# How a helical minibinder meets a cupin domain surface

The surface covered by the binder is built mostly from strands and the loops between them, with one helical arginine at its side. It mixes acidic and basic side chains, small residues that leave backbone exposed, and a few nonpolar spots. It belongs to a cupin domain-containing protein from Azovibrio restrictus. The structures and outcomes described here are all computed; none has been measured in a laboratory.

Target sequence: MTAIIHFSTAQAEASLDHPRPERLLSAHNPARLTRNFYTHASGALSAGEWCCEPGRWRIAFAAGKAEYFHVLEGRLSIADESGLAVHFRAGEGGVIPAGFTGVFTVHEAVRKHYVVFELGDAQ

Starting binder sequence: QSPSEEAKEEFERKLRDFKRVRRNFIRALEEGYDMTLGEAKNKVKLLKRMAKTLKEMAEELAKQ

Computed backbone of the complex, before any changes:
């Protein structure tokens, strides 16, 4: 039996981590908390909630990985390698496209919902 | 389409999913692509479940 999952009432293990030190660009290494509520049986799609303290680090997405997100609290920005930054606050959403590399900045502690889509590489 | 042919097709489909998840996990580790600890734990849990399903399907196919 497949049931509808409501993020506010569903249970999910909280998983704490930090950006890798070699990718860290802020003085404080921010704590990040992930609660993944759903993973499709194929493994191609997952969805959940992510919280993060203020901080700044480099990100790199694999060629087959993209992420939709919607900010519920706080402020973040994502800059490409040219330094062009796109900003997001509560009520706003965006996509980190497959293969993206750049800099992720949390300006005010963030809570966001996400959907990650992950296909195989083109090879 | 016979039930045996349908079962073989489903097995192949699930095997492709398993191989893709495994390859993505290994590549992320090797290339340093973004993967949170929670994401890594979920991928391992998923691979374990997929392997169990494939084993059960293979055992059923072998009876036919």
């Amino acid at each position: 039996m497949t049931a509808i999952i409501h993020f506010s009432t569903a249970q999910a293990e909280a998983s704490l981590d930090h950006p890798r030190p070699e990718r860290l660009l802020s003085a404080h290494n921010p704590a990040r908390l992930t609660r993944n509520f759903y993973t499709h049986a194929s493994g191609a799609l997952s969805a959940g909630e992510w919280c993060c303290e203020p901080g700044r680090w480099r990100i790199a997405f694999a060629a087959g990985k993209a992420e939709y997100f919607h900010v519920l609290e706080g402020r973040l920005s994502i800059a490409d390698e040219s330094g062009l930054a796109v900003h997001f606050r509560a009520g706003e959403g965006g996509v980190i496209p497959a293969g993206f590399t750049g800099v992720f900045t949390v300006h005010e502690a963030v809570r966001k919902h996400y959907v990650v889509f992950e296909l195989g590489d083109a090879q | 389409q016979s039930p045996s042919e349908e079962a073989k097709e489903e097995f192949e489909r699930k095997l492709r999913d398993f191989k893709r998840v495994r390859r993505n996990f290994i590549r992320a580790l090797e290339e340093g692509y973004d993967m949170t600890l929670g994401e890594a734990k979920n991928k391992v849990k998923l691979l374990k479940r997929m392997a169990k399903t494939l084993k059960e399907m293979a055992e059923e196919l072998a009876k036919q």

The binder lays two helices, joined by a loop, across this surface. At the start, the side chain of helix 1's Arg20 hydrogen-bonds to the backbone of the target's Ser42 and Glu118. In the loop, Asp34 forms a salt bridge with the target's Arg23. On helix 2, Glu39 pairs with the target's Lys65 and Lys43 with its Glu118. Each step below makes two swaps in the running best.

## Helix 1 and the loop beside it

Q: Step 1 replaces two polar side chains on helix 1 with nonpolar ones, Asn24→Phe + Arg27→Leu. What does the model predict?

A: Asn24→Phe + Arg27→Leu is a better predicted binder than the starting design, and both swaps carry forward. Asn24 rests only on the target's Glu118, while Phe24 also covers Ala62 and Gly64. Arg27 gives up a salt bridge with the target's Asp121, and Leu27 merely grazes Ala62. The added nonpolar surface may make up for the lost charge pair, but the step cannot divide the credit.

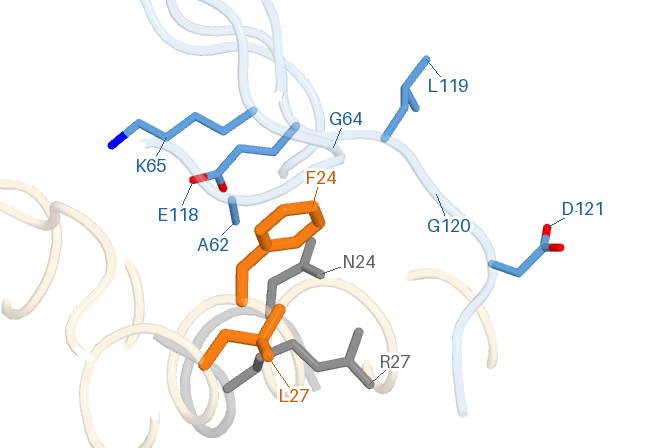
Asn24→Phe + Arg27→Leu near the target's Ala62, Gly64 and Glu118, with old side chains gray, new ones orange and target residues blue. Each close-up shows one of several predicted models, with close polar atoms joined by dashes; the discussion ignores those that don't recur across predictions.

Q: Step 2 pairs a swap on helix 1 with one in the loop, Arg23→Lys + Asp34→Val. Does the binder tolerate them?

A: Arg23→Lys + Asp34→Val is a much poorer predicted binder, so the running best stays. Asp34 is densely connected: it has a salt bridge with the target's Arg23, a side-chain hydrogen bond to the backbone of Ala60, and backbone hydrogen bonds with Ala60 and Lys65. The binder's Arg23 only skims Asp121, Ala122 and Gln123. The model finds no reliable placement for the new pair, so its contacts can't be read. A likely factor is that valine has no charge to offer the target's Arg23.

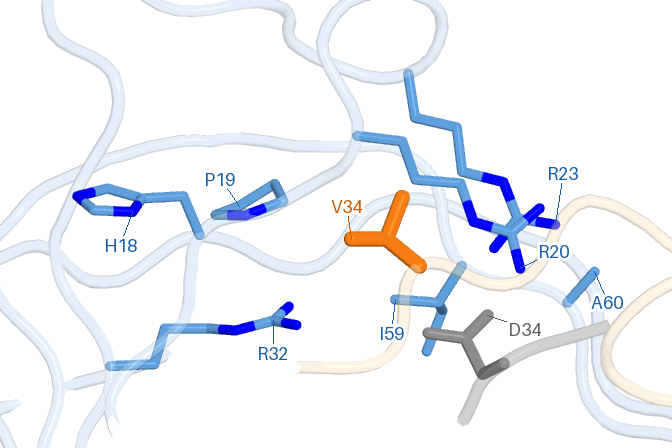
Asp34→Val, laid onto the earlier design's pose, near the target's Arg23, Ile59 and Ala60.

Q: Step 3 changes one charged residue on each helix, Arg20→Phe + Glu39→Gln. What follows?

A: Arg20→Phe + Glu39→Gln is predicted to be strongly deleterious, and neither swap is kept. Arg20's side chain hydrogen-bonds to the backbone of the target's Ser42 and Glu118 and rests on Leu119. Glu39 forms a salt bridge with Lys65, despite having the like-charged Glu118 close by. The variant has no trustworthy pose to compare. Both swaps remove a charge, which probably costs polar contacts, but their effects cannot be separated.

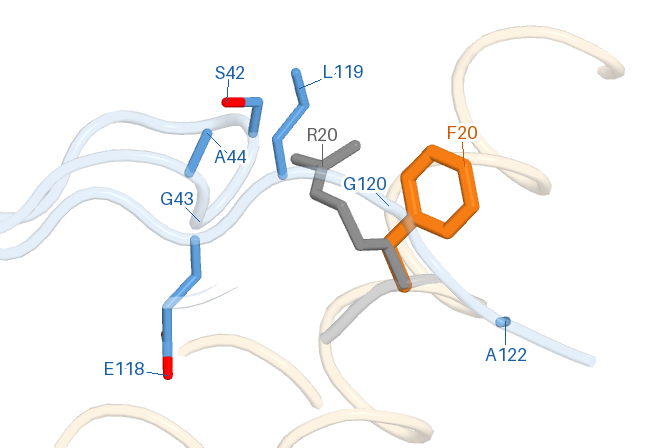
Arg20→Phe near the target's Ser42, Ala44, Glu118 and Leu119.

## Helix 2 and the target's Thr39 to Gly43 stretch

Q: Step 4 trims one side chain and adds a charge farther along helix 2, Leu46→Val + Thr53→Glu. Help or harm?

A: Leu46→Val + Thr53→Glu is expected to help, and the pair joins the running best. The direct changes are small: Val46 lightly touches the target's Thr39 and Gly43 but loses Leu46's brush with Ala41, and position 53 has no steady target contact before or after. Nearby, the binder's Arg49 gains a side-chain hydrogen bond to the backbone of Ala41 and rests against it. The contacts don't show which swap brings this about.

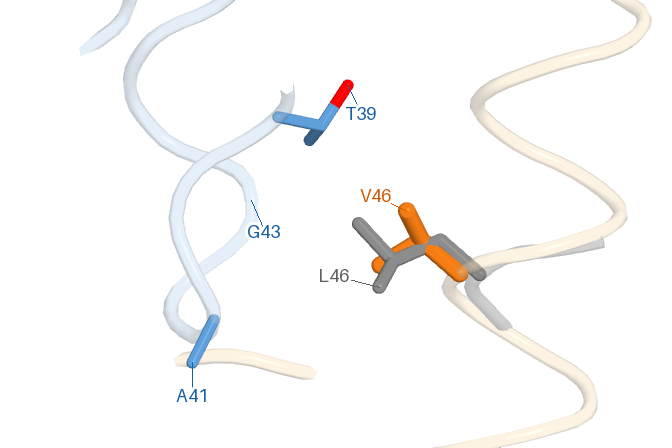
Leu46→Val near the target's Thr39, Ala41 and Gly43.

Q: Step 5 gives each helix a ring in place of an arginine, Arg20→His + Arg49→Tyr. How does it fare?

A: Arg20→His + Arg49→Tyr is a much poorer predicted binder; the running best is unchanged. His20 still rests on the target's Leu119 and hydrogen-bonds to the backbone of Glu118, but it loses Ser42 and Ala44. Tyr49 has no steady contact, so the hold on Ala41 disappears. Histidine is shorter than arginine, which may be why it spans less of this patch.

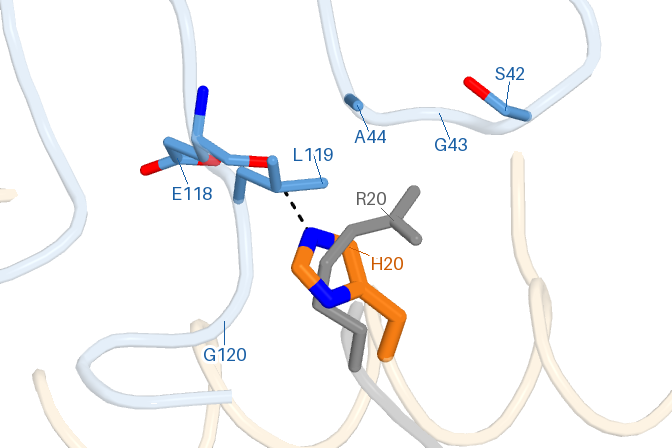
Arg20→His near the target's Ser42, Ala44, Glu118 and Leu119.

## The connecting loop and the target's Glu118 to Asp121 side

Q: Step 6 removes an aromatic ring from the loop and a charge from helix 2, Tyr33→Leu + Glu39→Val. What is the prediction?

A: Tyr33→Leu + Glu39→Val is expected to hurt badly, and it is set aside. Leu33 still packs against the target's Ala60 and Ala62 but not Phe61, and Val39 has nothing steady in place of the salt bridge with Lys65. The neighboring Asp34 moves its salt bridge from the target's Arg23 to Arg32 and loses its backbone pairing with Ala60. Uncharged valine cannot pair with Lys65, a plausible part of the cost.

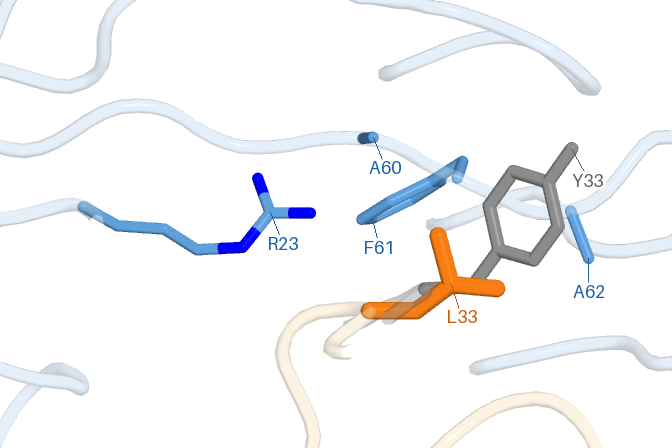
Tyr33→Leu near the target's Arg23, Ala60, Phe61 and Ala62.

Q: Step 7 places two smaller polar residues side by side on helix 1, Arg23→Ser + Phe24→Asn. Is the surface still covered?

A: Arg23→Ser + Phe24→Asn is a poorer predicted binder, and the running best stands. Phe24 covers the target's Ala62, Gly64, Glu118, Leu119 and Gly120, whereas Asn24 just grazes Glu118. Ser23 loses the contact Arg23 has with Asp121. The binder's Arg20 does gain packing on Gly120. Smaller side chains covering less of the target would fit this result.

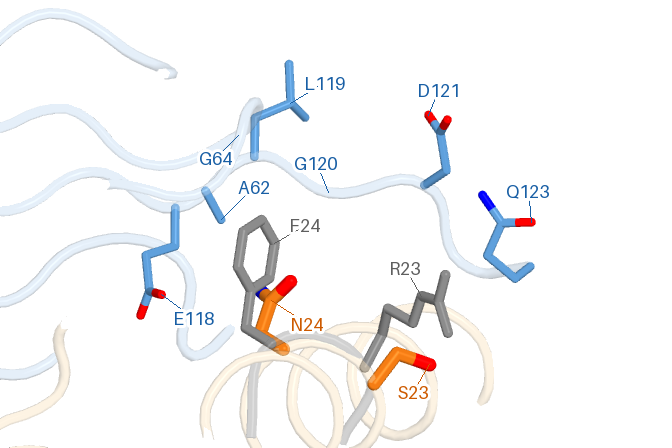
Arg23→Ser + Phe24→Asn near the target's Ala62, Gly64, Glu118 and Asp121.

## Along helix 2

Q: Step 8 adds a methyl group and reverses a charge near the start of helix 2, Gly38→Ala + Lys41→Glu. Which way does the prediction go?

A: Gly38→Ala + Lys41→Glu is predicted to be beneficial, and both swaps carry forward. Gly38 barely meets the target's Ser15; Ala38 makes a backbone hydrogen bond to it and packs against Thr34. Lys41 gives up a salt bridge with the target's Glu13, and Glu41 hydrogen-bonds to Ser15 instead. Alanine's extra nonpolar surface may contribute, though the swaps arrive together.

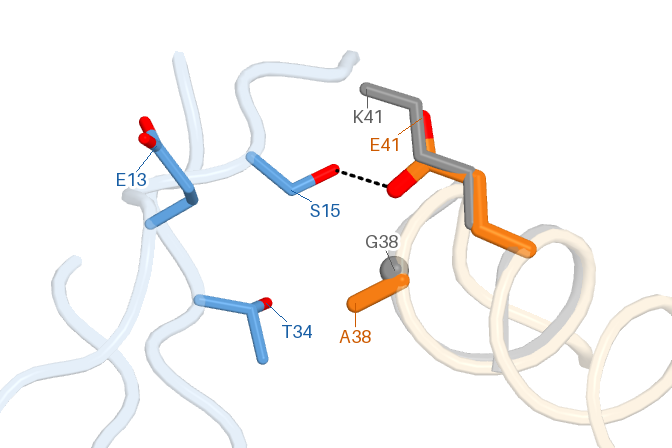
Gly38→Ala + Lys41→Glu near the target's Glu13, Ser15 and Thr34.

Q: Step 9 adds a hydroxyl on helix 1 and restores a larger side chain on helix 2, Phe11→Tyr + Val46→Leu. Does either matter?

A: Phe11→Tyr + Val46→Leu is predicted to be neutral, so the running best keeps Phe11 and Val46. Position 11 has no steady target contact with either residue. Leu46 regains a faint touch on the target's Ala41 beside Thr39 and Gly43. So little changes at the interface that a flat result is unsurprising.

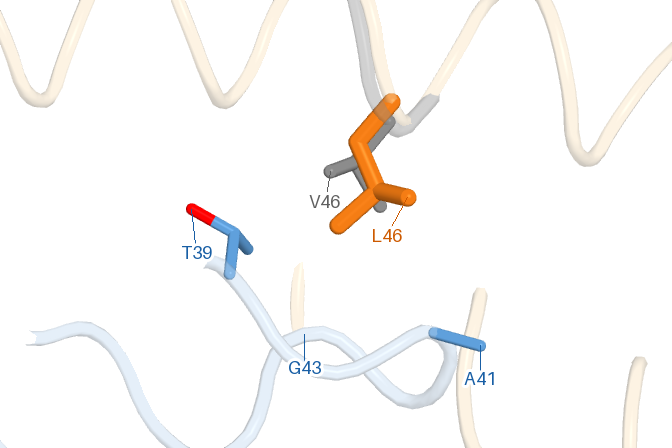
Val46→Leu near the target's Thr39, Ala41 and Gly43.

## Both helices, from Glu118 round to Ser15

Q: Step 10 changes two neighbors on the same face of helix 1, Arg20→Gln + Phe24→Tyr. Can they stand in?

A: Arg20→Gln + Phe24→Tyr is a much poorer predicted binder and is not kept. Gln20 only skims the target's Gly120 and Asp121, losing the backbone of Ser42 and Glu118. Tyr24's side chain hydrogen-bonds to the backbone of Gly120 and Asp121, but it leaves Ala62, Gly64, Glu118 and Ala122. Contacts from the binder's Asp17 and Val21 to the target's Ser42 and Gly43 also vanish. Glutamine is shorter than arginine and uncharged, which may explain its weaker hold.

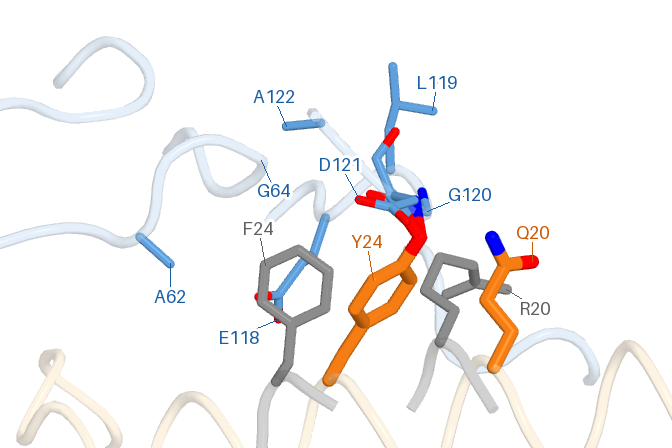
Arg20→Gln + Phe24→Tyr near the target's Ala62, Glu118, Gly120 and Asp121.

Q: Step 11 puts a branched nonpolar residue on helix 1 and reverses a charge on helix 2, Arg20→Ile + Glu39→Arg. What happens?

A: Arg20→Ile + Glu39→Arg is predicted to be strongly deleterious, leaving the running best in place. Arg20's links to the backbone of Ser42 and Glu118 and Glu39's salt bridge with Lys65 are what is at stake. No dependable pose emerges for the variant. Isoleucine's side chain cannot hydrogen-bond, a probable handicap here, though Arg39 may share the blame.

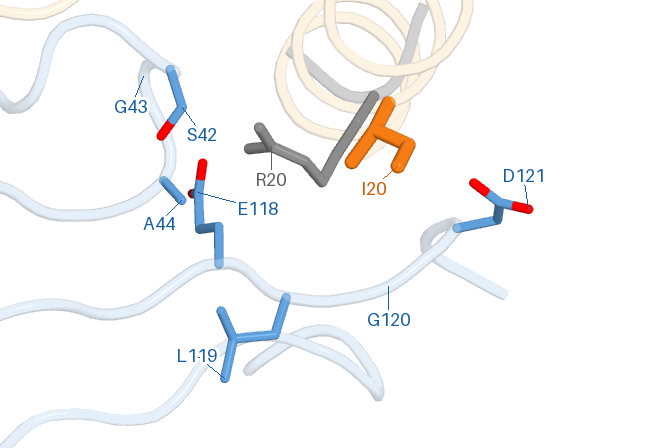
Arg20→Ile, laid onto the earlier design's pose, near the target's Ser42, Ala44, Glu118 and Leu119.

Q: Step 12 enlarges a nonpolar residue and restores a lysine on helix 2, Leu37→Phe + Glu41→Lys. Any difference?

A: Leu37→Phe + Glu41→Lys makes about as good a predicted binder as before, so it is not carried forward. Phe37 keeps both the backbone hydrogen bond to the target's Asp17 and the packing on it. Lys41 keeps the hydrogen bond to Ser15 and adds a salt bridge with Glu13. The contacts don't explain why that addition brings no gain.

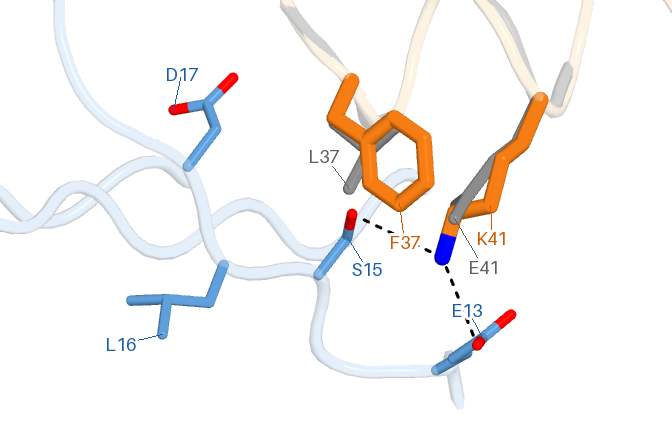
Leu37→Phe + Glu41→Lys near the target's Glu13, Ser15 and Asp17.

Q: Step 13 introduces an acid on helix 1 and a base on helix 2, Phe24→Glu + Glu39→Arg. Does the rearranged charge work?

A: Phe24→Glu + Glu39→Arg is expected to hurt badly, and the running best remains. Glu24 sits near the like-charged Glu118 of the target and loses Ala62, Gly64 and Ala122. Arg39 does form a salt bridge with Glu118, but it lies close to Lys65, another positive charge. In the loop, Asp34 loses its salt bridge with the target's Arg23. Repulsion between like charges is a reasonable suspect.

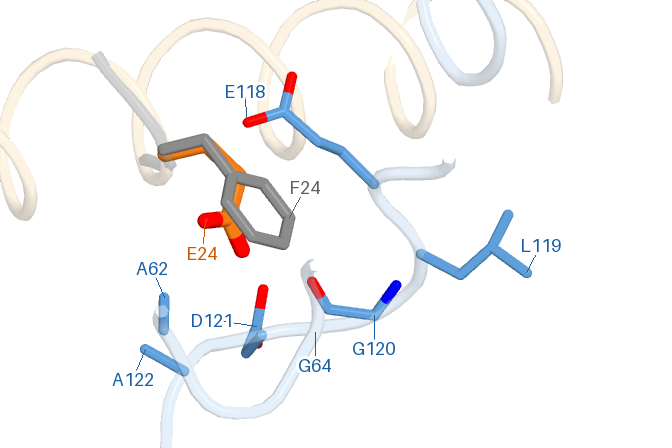
Phe24→Glu near the target's Ala62, Gly64, Glu118 and Ala122.

Q: Step 14 keeps a positive charge at one helix 1 position and makes its neighbor polar, Arg20→Lys + Val21→Ser. Is the charge enough?

A: Arg20→Lys + Val21→Ser is a much poorer predicted binder, and neither swap is adopted. Lys20 turns to a salt bridge with the target's Asp121, abandoning Ser42, Ala44, Glu118 and Leu119. Ser21 loses Val21's packing on Gly43, and Phe24 comes away from Ala62 and Gly64. Positive charge alone apparently does not replace arginine, although Ser21 may add to the loss.

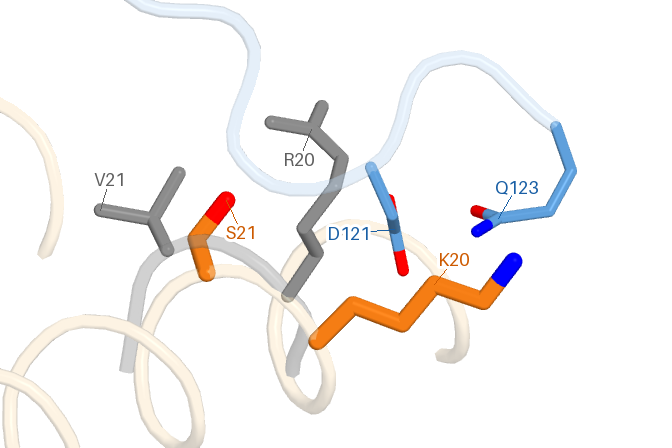
Arg20→Lys + Val21→Ser near the target's Asp121 and Gln123, with the old binder laid onto the new pose.

## Helix 1 and the middle of helix 2

Q: Step 15 uses nonpolar replacements on both helices, Phe24→Leu + Asn42→Met. Is being nonpolar sufficient?

A: Phe24→Leu + Asn42→Met is predicted to be deleterious, so the running best holds. Leu24 stays on the target's Glu118 but loses Ala62, Gly64 and Ala122. Met42 still packs against Thr39 without Asn42's hydrogen bond to it. Leucine is smaller than phenylalanine and lacks its ring, which may account for the reduced coverage.

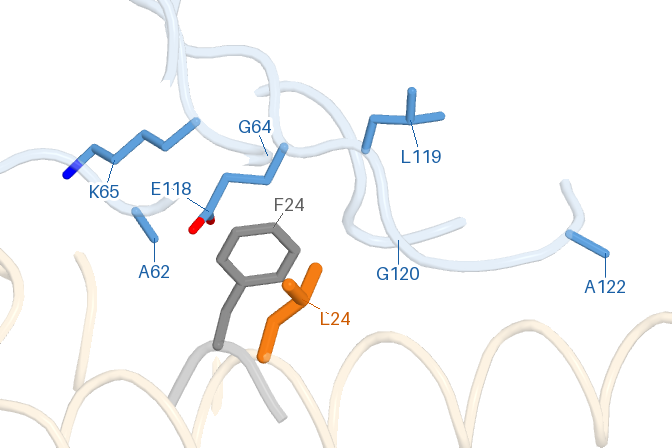
Phe24→Leu near the target's Ala62, Gly64, Glu118 and Ala122.

Q: Step 16 restores an arginine on helix 1 and adds a ring on helix 2, Leu27→Arg + Asn42→His. What does the model make of it?

A: Leu27→Arg + Asn42→His is a poorer predicted binder and goes no further. Leu27 packs on the target's Ala122, while Arg27 finds no steady partner. His42 leaves Thr39 for Asn36. The binder's Arg23 gains a salt bridge with Asp121, which evidently does not offset the rest. Leucine's nonpolar side chain may simply suit Ala122 better.

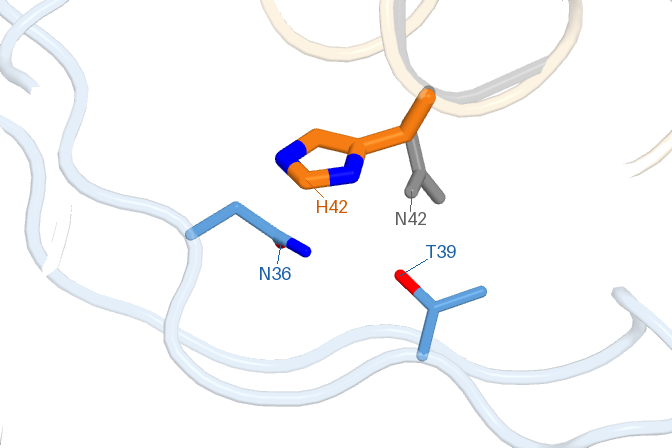
Asn42→His near the target's Asn36 and Thr39.

Q: Step 17 changes adjacent helix 1 residues, Arg20→Met + Val21→Pro. Does the helix still engage?

A: Arg20→Met + Val21→Pro is predicted to be strongly deleterious, and the running best is untouched. Arg20 holds the backbone of the target's Ser42 and Glu118, while Val21 packs on Gly43. The model settles on no clear arrangement for the variant. Methionine lacks arginine's charge, a likely loss, but Pro21 could be equally responsible.

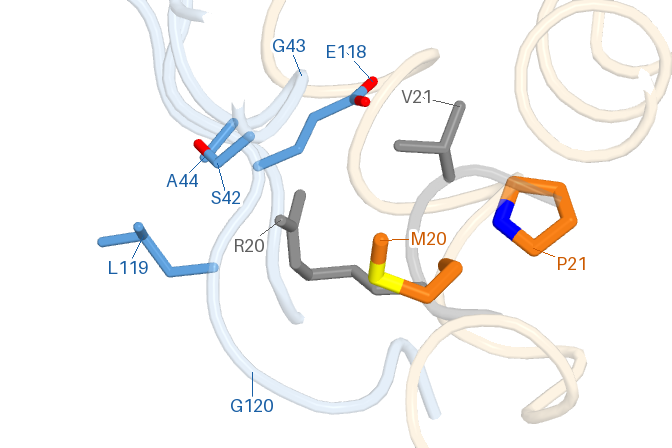
Arg20→Met + Val21→Pro, laid onto the earlier design's pose, near the target's Ser42, Gly43, Glu118 and Leu119.

## The design that remains

The overall best is the design that emerges from step 8, a much better predicted binder than the start. It carries Asn24→Phe + Arg27→Leu + Gly38→Ala + Lys41→Glu + Leu46→Val + Thr53→Glu.

Final binder sequence: QSPSEEAKEEFERKLRDFKRVRRFFILALEEGYDMTLAEAENKVKVLKRMAKELKEMAEELAKQ

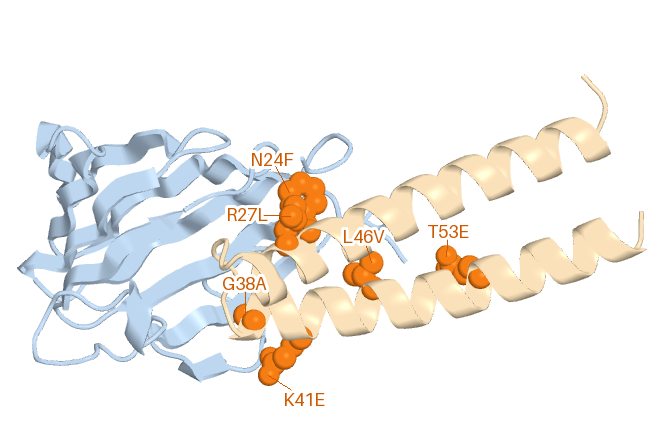
The whole final complex, with the target pale blue, the binder pale orange and the side chains that differ from the start shown as orange spheres.

## What this target wants from a binder

The predictions favor arginine at position 20, reaching the backbone of the target's Ser42 and Glu118. Phe, His, Gln, Ile, Lys and Met all appear there in much poorer predicted binders, though always with a second swap. At position 24 they favor a large, nonpolar aromatic ring over Ala62, Gly64 and Glu118; Asn, Leu, Tyr and Glu each come with a loss, again in pairs. Leucine at 27 looks preferable to arginine, with the same doubt.

Near the target's Arg23 and Lys65, the predictions favor acids: Asp34 in the loop and Glu39 on helix 2. Neutral or positive replacements are best avoided, although none is tested alone. Tyr33 beside Ala60 to Ala62, Asn42 at Thr39 and Arg49 at Ala41 also appear worth keeping, on thinner evidence.

Ala38 fits well beside Ser15 and Thr34 in the one step that tests it. Positions 37, 41 and 46 seem more forgiving, since paired changes there can leave the prediction level. Overall, the model favors matching charge, side chains long enough to reach exposed backbone, and a broad ring over the small residues. It disfavors like charges placed together and small or polar stand-ins for Phe24.